Substitutions in a nanobody designed against Kurthia thioredoxin

The target was thioredoxin from Kurthia, a member of a family of small proteins that carry out thiol-disulfide exchange. The binder was a nanobody of 125 residues. Every structure and every effect on binding described here was computed, and none was measured.

Target sequence: MSILHITNPQQINEQVATNKMVVLNFWATWCGPCRMFAEVLEQLDDNNDDIQVLKVNVDEHPEISEKFDVMGIPHTRVILNNSMYEPLVGHIPLEQLEPMLRSEIDGQ

Starting nanobody sequence: QVQLVESGGGSVQAGGSLRLSCAASGQTLSISLMGWFRQAPGKEREGVAALLVNSGRTYYADSVKGRFTVSLDNAKNTVYLQMNSLKPEDTALYYCAADDLNFNLTLEPGEYDYWGQGTQVTVSA

Folding the sequences together gives this model.
């Protein structure tokens, strides 16, 4: 499974429709914590076939960032079964993030 | 940009039925949430029904549950509100609303960016 870099907003709608869980991450090249979190997201994607990671560059897509009320980065929205969760802001270690997300998926 | 046009409003006797239609046009591929709202004279606008476009999941206000059904025809970009067992208290101006990239099934009007002009429903005792 590959992390998808969003180039237009309809891709987000399409991925939510076809995936049980979508992890939508807002980032920028100038953001140091974003680079550390990218490693976490790659491992999350590698370990979980039922989670699709989407990445949105806030400099390339300010209109999408505004729609999701992104105030700081890294900013992450989790969408499970078409229901969107409260934002997760900042870097989160894999050992904290992955069990949290697995608990939501498995606790259906 | 998204344009929403409602139709199907009118006058009926209590116990009757009406079907409202809402045709969406423009850049509709990002639309993920559609809903129906109503506003009676002297009251605040309230949510009636909502539908997530991709999953077909629906949510209804308690006051209409079991009587109203929201559905979608993707081929025509049209959402419907079937209203059965109508009561005088259902009299209101009915609005279609939509939002893009919103995946919360909600009846909060502030969550919707696009709005139609409304269609009047009048239910006589």
């Amino acid at each position: 499974m590959s992390i998808l870099h969003i180039t237009n907003p309809q891709q987000i709608n399409e991925q939510v429709a076809t995936n049980k869980m979508v992890v939508l991450n807002f980032w920028a090249t100038w953001c140091g914590p974003c680079r550390m979190f990218a490693e976490v997201l790659e491992q999350l994607d590698d370990n979980n076939d039922d989670i699709q990671v989407l990445k949105v560059n806030v400099d390339e897509h300010p209109e999408i960032s505004e729609k999701f009320d992104v105030m700081g980065i890294p900013h992450t929205r989790v969408i499970l079964n078409n229901s969107m969760y409260e934002p997760l802001v900042g870097h989160i270690p894999l050992e904290q993030l992955e069990p949290m997300l697995r608990s939501e998926i498995d606790g259906q | 940009q998204v344009q929403l046009v409602e139709s199907g409003g009118g006058s009926v006797q209590a116990g009757g039925s009406l079907r409202l239609s809402c045709a969406a046009s423009g850049q509709t591929l990002s639309i993920s949430l559609m809903g129906w709202f109503r506003q009676a004279p002297g009251k605040e606008r309230e949510g009636v029904a909502a539908l997530l476009v991709n999953s077909g999941r629906t949510y209804y206000a308690d006051s209409v549950k079991g009587r109203f059904t929201v559905s979608l025809d993707n081929a025509k970009n049209t959402v419907y509100l079937q209203m059965n067992s109508l009561k005088p208290e259902d009299t209101a101006l009915y609005y279609c609303a939509a939002d893009d990239l919103n995946f919360n099934l909600t009846l909060e009007p502030g969550e919707y960016d696009y709005w139609g002009q409304g269609t009047q429903v009048t239910v006589s005792a």

The site on the target comprised a helical stretch (Pro9, Gln10, Ile12, Asn13, Val16 and Ala17), Lys67 and Phe68 of another helix, the strand residue Ile79, and a loop from Asn81 to Met84. The nanobody met it with all three complementarity-determining regions (CDRs). Residues are numbered sequentially along each chain, without an antibody numbering scheme. Each round was made from, and compared with, the best design up to that point, termed the baseline.

Round 1. Changing Phe103 to Gly in CDR3 was expected to reduce affinity greatly. The phenyl ring had packed against target Ile12, Asn13, Val16 and Ile79, a mostly nonpolar patch, and without it no reliable binding pose was obtained. Glycine offers no side chain to cover such a patch and makes a loop more flexible, and both effects probably contributed. The starting design remained the baseline.

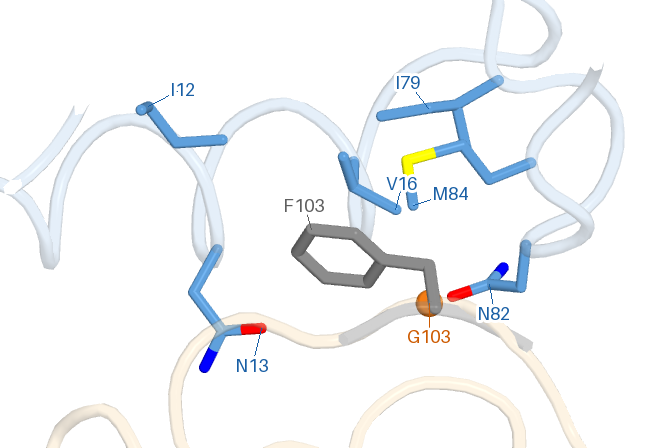
Phe103 to Gly overlaid on the earlier pose near target Ile12, Asn13, Val16 and Ile79, with the old side chain gray, the new residue orange and target residues blue. Only one of the repeated predictions is pictured each time, with dashes for its possible hydrogen bonds; the description keeps to bonds found in a majority of the models.

Round 2. Asp100 to Lys, also in CDR3, lowered the expected affinity. Asp100 had formed a salt bridge with target Lys67 and a hydrogen bond to it through the nanobody backbone. The variant could not be placed with confidence, plausibly because the substitution set one positive charge beside another. Asp100 was retained.

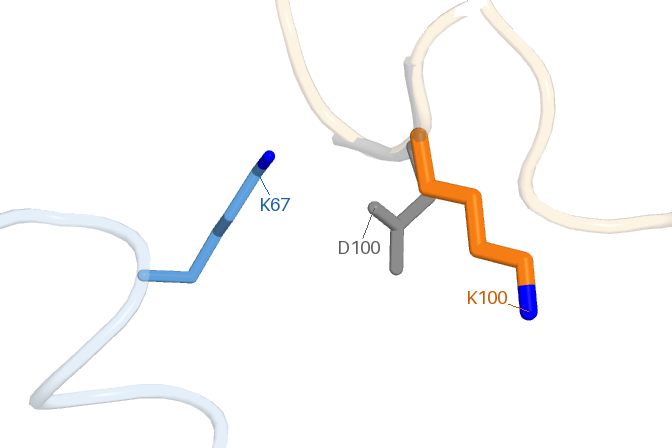
Asp100 to Lys, shown with target Lys67.

Round 3. With Asp99 to Trp, the neighboring CDR3 substitution, affinity was expected to fall. Asp99 had also formed a salt bridge with target Lys67, and the variant had no dependable pose. Tryptophan removed the charge and added a bulky ring, which may have been hard to accommodate in the loop, so the result did not show that the salt bridge itself was needed. The baseline was unchanged.

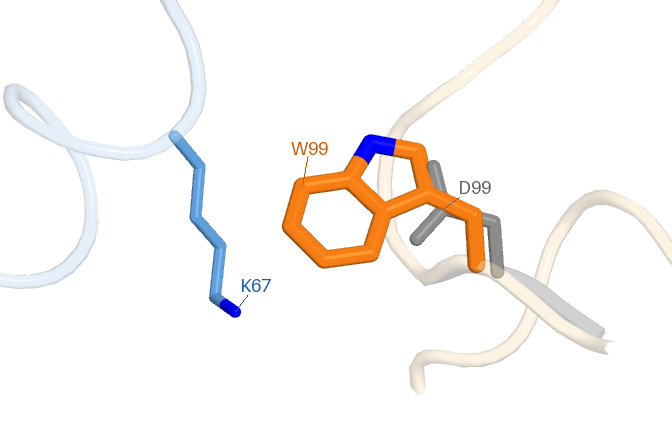
Asp99 to Trp, shown with target Lys67.

Round 4. Leu101 to Arg in CDR3 brought a large reduction in expected affinity. The leucine had nestled among target Pro9, Ile12, Lys67 and Phe68, whereas the arginine variant gave no trustworthy complex. A long, charged side chain was probably a poor match for this largely hydrophobic surface, especially with the positive Lys67 at its edge. Leu101 was kept.

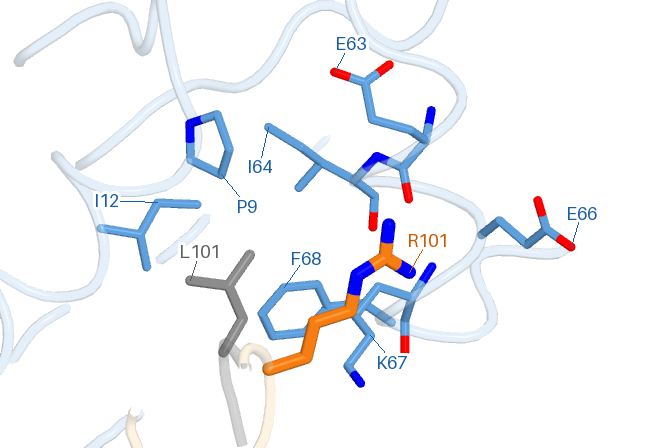
Leu101 to Arg overlaid on the earlier pose, with target residues including Pro9, Ile12, Lys67 and Phe68.

Round 5. Substituting Asp100 to Glu was expected to enhance affinity. The backbone hydrogen bond to target Lys67 persisted, but the salt bridge made by the aspartate was no longer seen, so the contacts did not account for the gain. Taken with round 2, the result suggested that this position preferred a negative charge to a positive one, even without a direct ion pair. The Glu100 variant became the baseline.

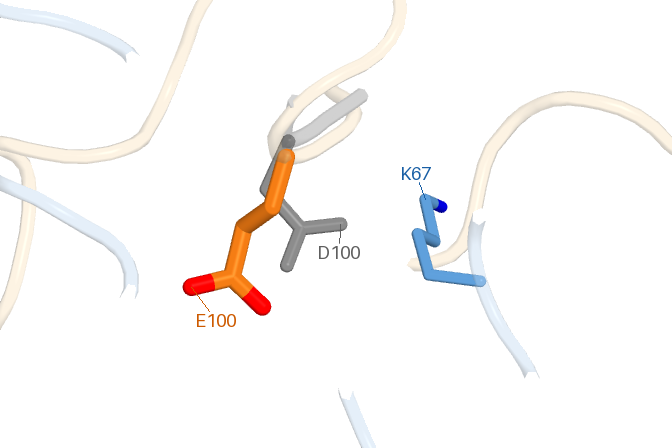
Asp100 to Glu, shown with target Lys67.

Round 6. In CDR2, Leu52 to Asn raised the expected affinity. Leu52 had only grazed target Asn82 in the baseline, whereas the asparagine formed a hydrogen bond to that residue's backbone. Hydrogen bonds also appeared from nanobody Asn54 to target Asn82 and from nanobody Asn104 to the backbone of target Met84. A small amide seemed to suit this polar loop better than a hydrocarbon did, and it may have helped other residues settle against it. Asn52 was carried forward.

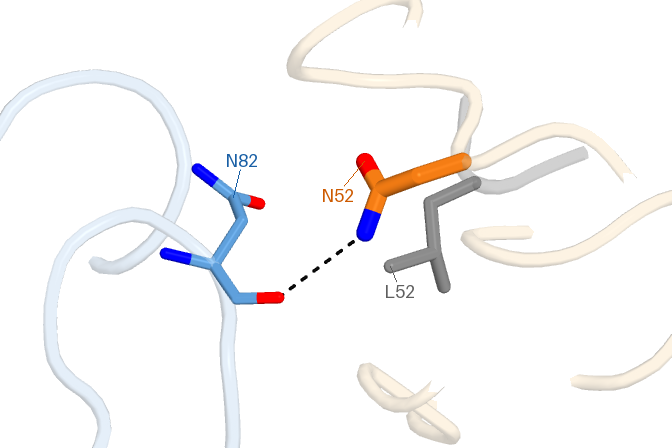
Leu52 to Asn, shown with target Asn82.

Round 7. Leu29 to Ile in CDR1 and Asn54 to Ile in CDR2 were together expected to reduce affinity sharply. Ile29 reproduced the leucine's packing on target Gln10 and its backbone hydrogen bond to Asn13. Ile54 lay against target Asn13 and Ala17 but could not make the hydrogen bonds that Asn54 had made to Asn13 and Asn82. Nearby, the backbone hydrogen bond from nanobody Ile31 to target Asn13 gave way to one from Ser30, and some packing shifted. The lost bonds at position 54 offered a likely explanation, although the two substitutions were not separated. Neither was adopted.

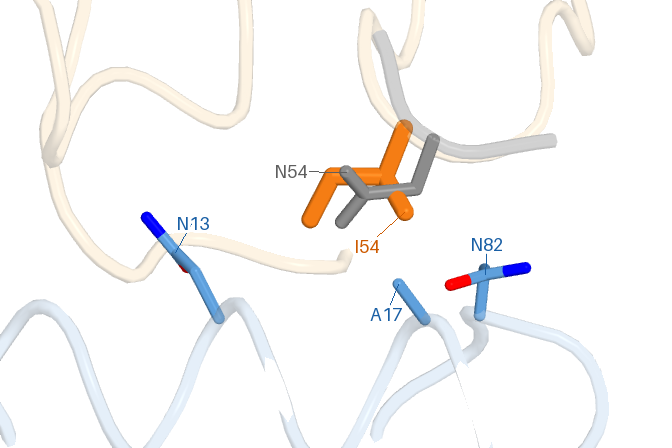
Asn54 to Ile, shown with target Asn13, Ala17 and Asn82.

Round 8. Glu111 to Lys in CDR3 was expected to enhance affinity. Neither side chain made a lasting contact with the target, so direct interactions did not explain the result. A longer-range attraction to the target, which is acidic overall, or an effect on the shape of CDR3 was possible, but neither was established. Lys111 entered the baseline.

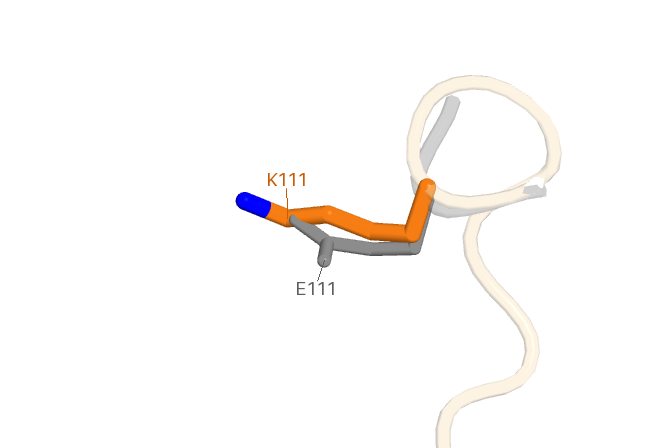
Glu111 to Lys, with no target residue near enough to be drawn.

Round 9. Expected affinity was essentially unchanged by Ser30 to Thr in CDR1. Ser30 had rested against target Pro9 and Gln10, while the threonine only brushed Gln10. This peripheral packing apparently contributed little, or a similar small hydroxyl-bearing residue served about as well. Ser30 stayed in the baseline.

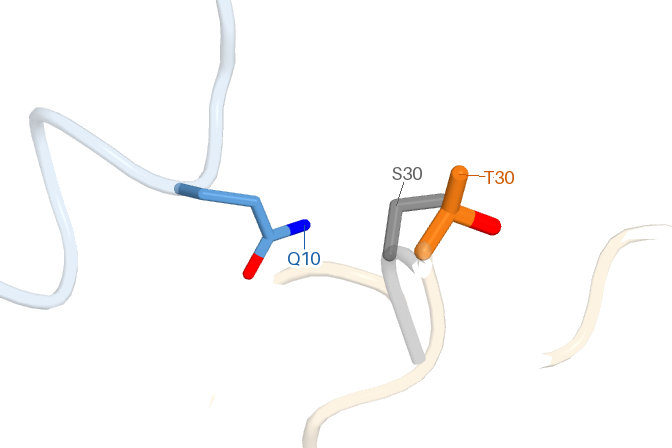
Ser30 to Thr beside target Gln10, with the earlier nanobody overlaid on the new pose.

Round 10. Leu105 to Pro in CDR3 made no appreciable difference to expected affinity. Neither residue engaged the target consistently. Proline restricts the backbone and lacks an amide hydrogen, so the result suggested that the loop could accept those constraints at this point. The substitution was not carried forward.

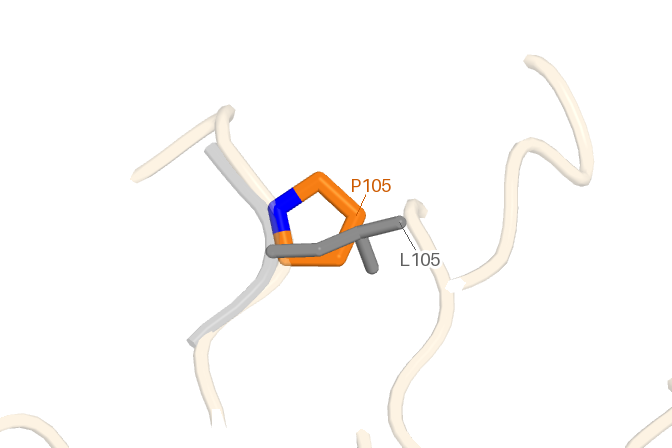
Leu105 to Pro, with no target residue within drawing distance.

Round 11. Arg57 to Lys in CDR2 left the expected affinity about the same. Arg57 had formed hydrogen bonds to the backbone of target Asn81 and Asn82, whereas the lysine held no persistent contact. Those bonds therefore seemed dispensable, at least when the positive charge was preserved, perhaps because water competes well for exposed polar groups. The baseline kept Arg57.

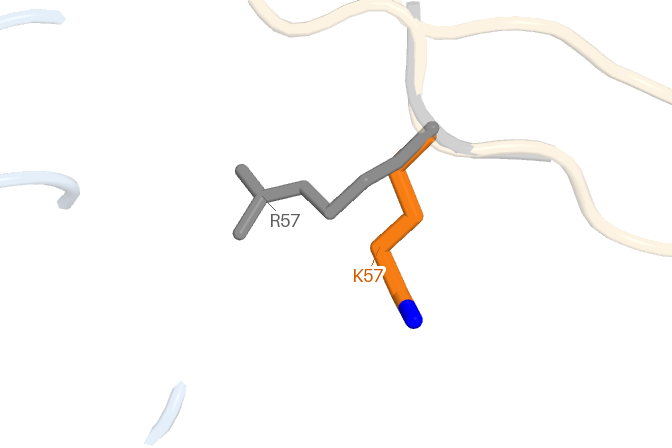
Arg57 to Lys, with the earlier nanobody overlaid on the new pose and no target residue close enough to be drawn.

Round 12. A steep drop in affinity was expected for Phe103 to Asn. In this baseline the CDR3 ring lay against target Val16, Ile79, Asn82 and Met84, and the asparagine variant yielded no reliable pose. A short polar amide presumably could not replace the broad nonpolar surface that the ring presented to the valine, isoleucine and methionine. Phe103 was retained.

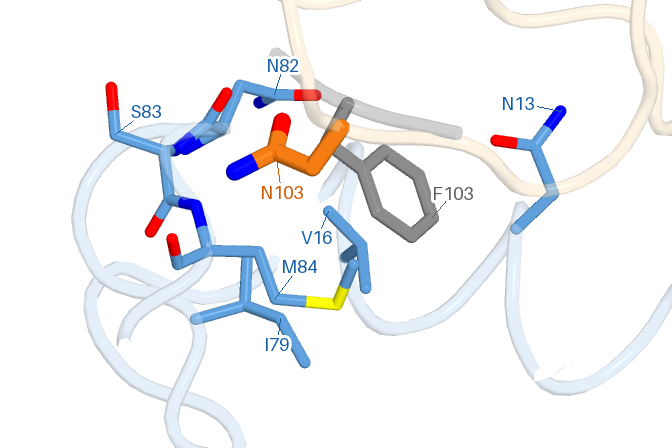
Phe103 to Asn overlaid on the earlier pose, with target residues including Val16, Ile79, Asn82 and Met84.

Round 13. The paired CDR3 substitutions Leu101 to Ala and Phe103 to Val greatly reduced the expected affinity. Leu101 had packed on target Pro9, Ile12, Asn13 and Phe68, and Phe103 on the adjoining patch around Ile79. The position of the variant on the target became uncertain. Both replacements were nonpolar but smaller, which suggested that hydrophobic character was insufficient without enough volume, although the loss could not be divided between them. The baseline stood.

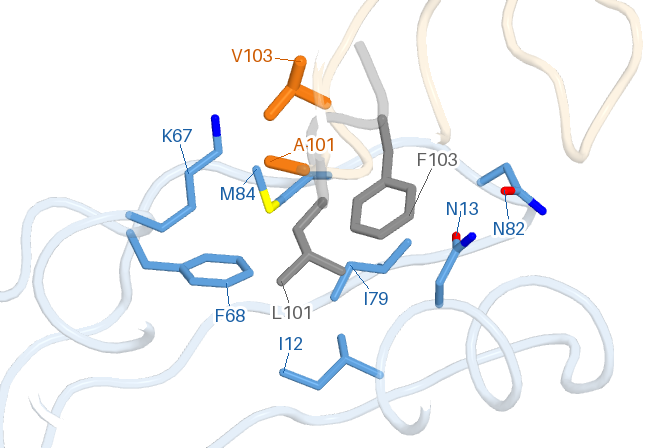
Leu101 to Ala and Phe103 to Val overlaid on the earlier pose, with target residues including Ile12, Phe68, Ile79 and Met84.

Round 14. Ser30 to Ile in CDR1, combined with Phe103 to Met in CDR3, was expected to reduce affinity by a wide margin. No dependable pose was found to compare with the packing of Ser30 on target Pro9 and Gln10, or of Phe103 on Val16, Ile79, Asn82 and Met84. Methionine is large and nonpolar but lacks the flat, rigid shape of a ring, which would fit the earlier sensitivity of position 103. The bulkier Ile30 could also have contributed. Both substitutions were set aside.

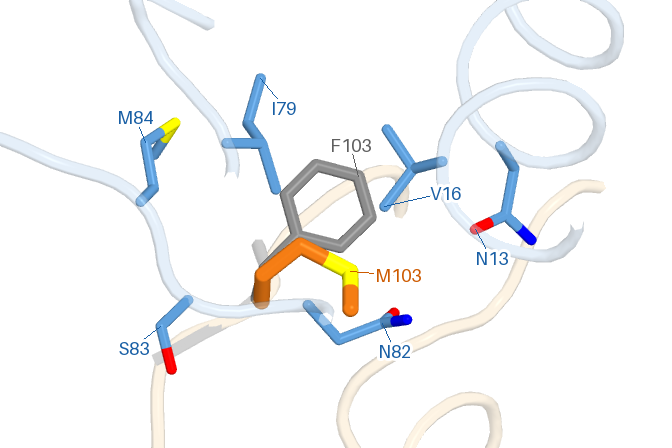
Phe103 to Met overlaid on the earlier pose, with target residues including Val16, Ile79, Asn82 and Met84.

Round 15. For Leu101 to Phe, the expected affinity was much lower. The ring kept the leucine's contacts with target Pro9, Ile12, Asn13 and Phe68 and additionally reached Lys67. However, nanobody Asn104 lost both its packing on target Met84 and its hydrogen bond to that residue's backbone. The larger side chain may have displaced the rest of CDR3, so that a local gain in contact came at a cost farther along the loop. Leu101 remained in place.

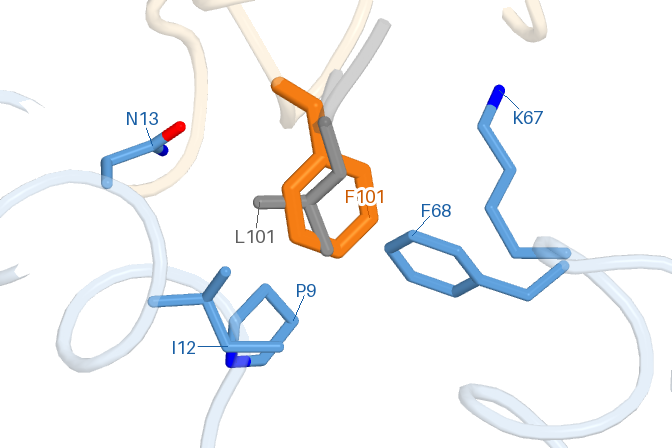
Leu101 to Phe, shown with target Pro9, Ile12, Asn13, Lys67 and Phe68.

Round 16. Asn54 to Ser in CDR2 was expected to reduce affinity substantially. Asn54 had bridged the target helix and loop, forming hydrogen bonds to Asn13 and Asn82 and packing on Ala17 and Asn82. The serine maintained none of these contacts. Polarity alone thus appeared inadequate, and the position probably needed the reach of the amide and its separate donor and acceptor groups. The baseline kept Asn54.

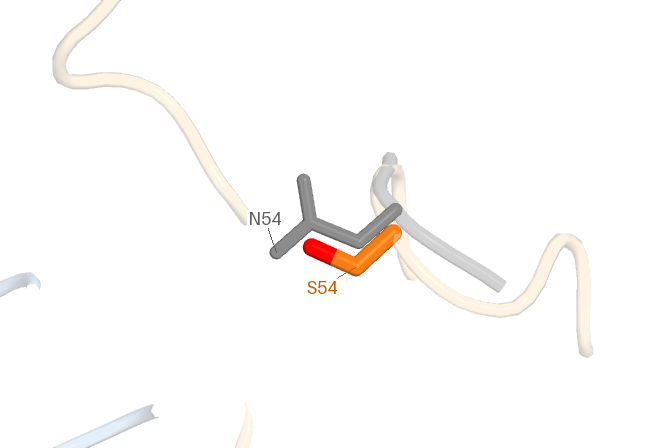
Asn54 to Ser, with the earlier nanobody overlaid on the new pose and no target residue near enough to be drawn.

Round 17. At the next CDR2 position, Ser55 to Asn caused a large fall in expected affinity. Ser55 had sat against target Asn82, and the asparagine made no stable contact. That modest loss did not readily explain so large an effect, and the bigger residue may have disturbed the turn that held Asn54. Ser55 was kept.

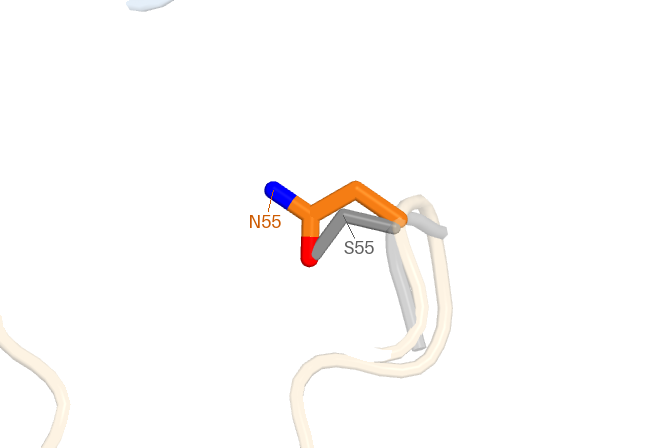
Ser55 to Asn, with the earlier nanobody overlaid on the new pose and no target residue within drawing distance.

Round 18. Asn52 to Leu together with Asn54 to Leu was expected to reduce affinity severely. Leu52 made only glancing contact with target Asn82 in place of the hydrogen bond to its backbone. Leu54 packed on target Asn13 and Ala17 but lacked the hydrogen bonds to Asn13 and Asn82. Nanobody Ser30 gained a backbone hydrogen bond to target Asn13, and Phe103 gained packing on it, evidently without compensating. The separate shares were unknown, but rounds 6 and 16 supported a preference for asparagine at each position. Both asparagines were retained.

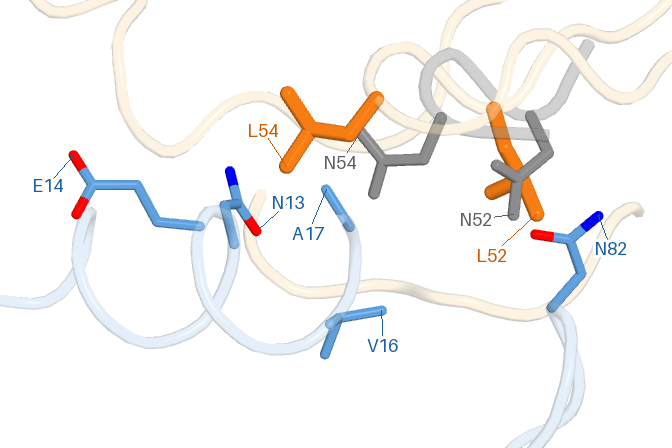
Asn52 to Leu and Asn54 to Leu, with target residues including Asn13, Ala17 and Asn82.

Round 19. Val53 to Thr in CDR2 and Asp99 to Ala in CDR3 were jointly expected to enhance affinity. Position 53 had no sustained target contact before or after, and Ala99 gave up the salt bridge to target Lys67 without making a new contact. The contacts did not explain the gain, and neither substitution could be credited alone. The salt bridge was dispensable in this setting, which suggested that bulk had been the difficulty with tryptophan in round 3. Both substitutions were carried forward.

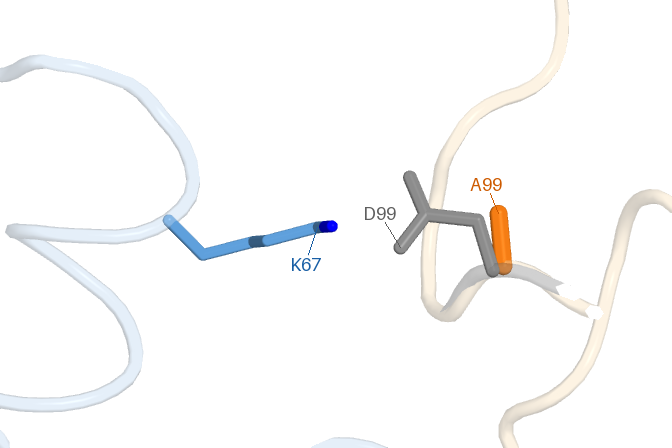
Asp99 to Ala, shown with target Lys67.

The design from round 19 was the best overall, with a confidently modelled interface and a much higher expected affinity than the starting nanobody. It carried Leu52 to Asn, Val53 to Thr, Asp99 to Ala, Asp100 to Glu and Glu111 to Lys.

Final nanobody sequence: QVQLVESGGGSVQAGGSLRLSCAASGQTLSISLMGWFRQAPGKEREGVAALNTNSGRTYYADSVKGRFTVSLDNAKNTVYLQMNSLKPEDTALYYCAAAELNFNLTLEPGKYDYWGQGTQVTVSA

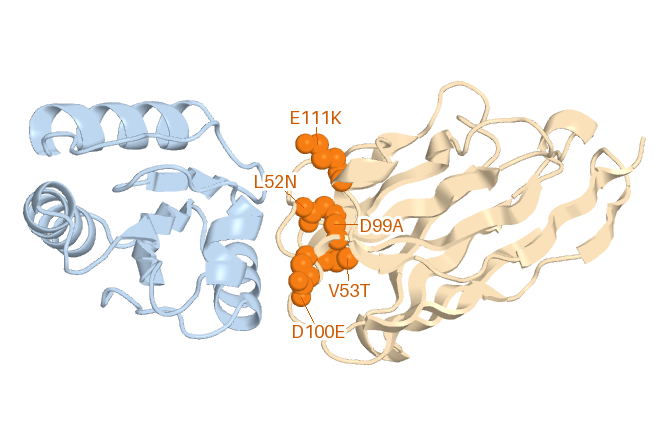
The whole final complex, with the target pale blue, the nanobody pale orange and the side chains that differ from the start shown as orange spheres.

Against this target, the predictions favored two closely fitted hydrophobic side chains in CDR3: a leucine at nanobody position 101, against target Pro9, Ile12, Asn13 and Phe68, and a phenylalanine at 103, against Val16, Ile79 and Met84. In CDR2 they favored asparagines at 52 and 54, the first beside target Asn82 and the second linking Asn13 and Asn82 by hydrogen bonds, followed by a small serine at 55. Near target Lys67, they preferred glutamate at 100 and accepted alanine at 99, with nanobody Asp113 providing the remaining salt bridge. The modelled interface also included CDR1 backbone hydrogen bonds to target Asn13 and the contact of nanobody Asn104 with target Met84. Positions 30, 57 and 105 tolerated threonine, lysine and proline respectively, and lysine was favored at 111 despite making no steady contact. The predictions argued against a positive charge at 100 or 101, a bulky ring at 99 or 101, smaller or polar residues at 103, and shorter or nonpolar replacements for the CDR2 amides.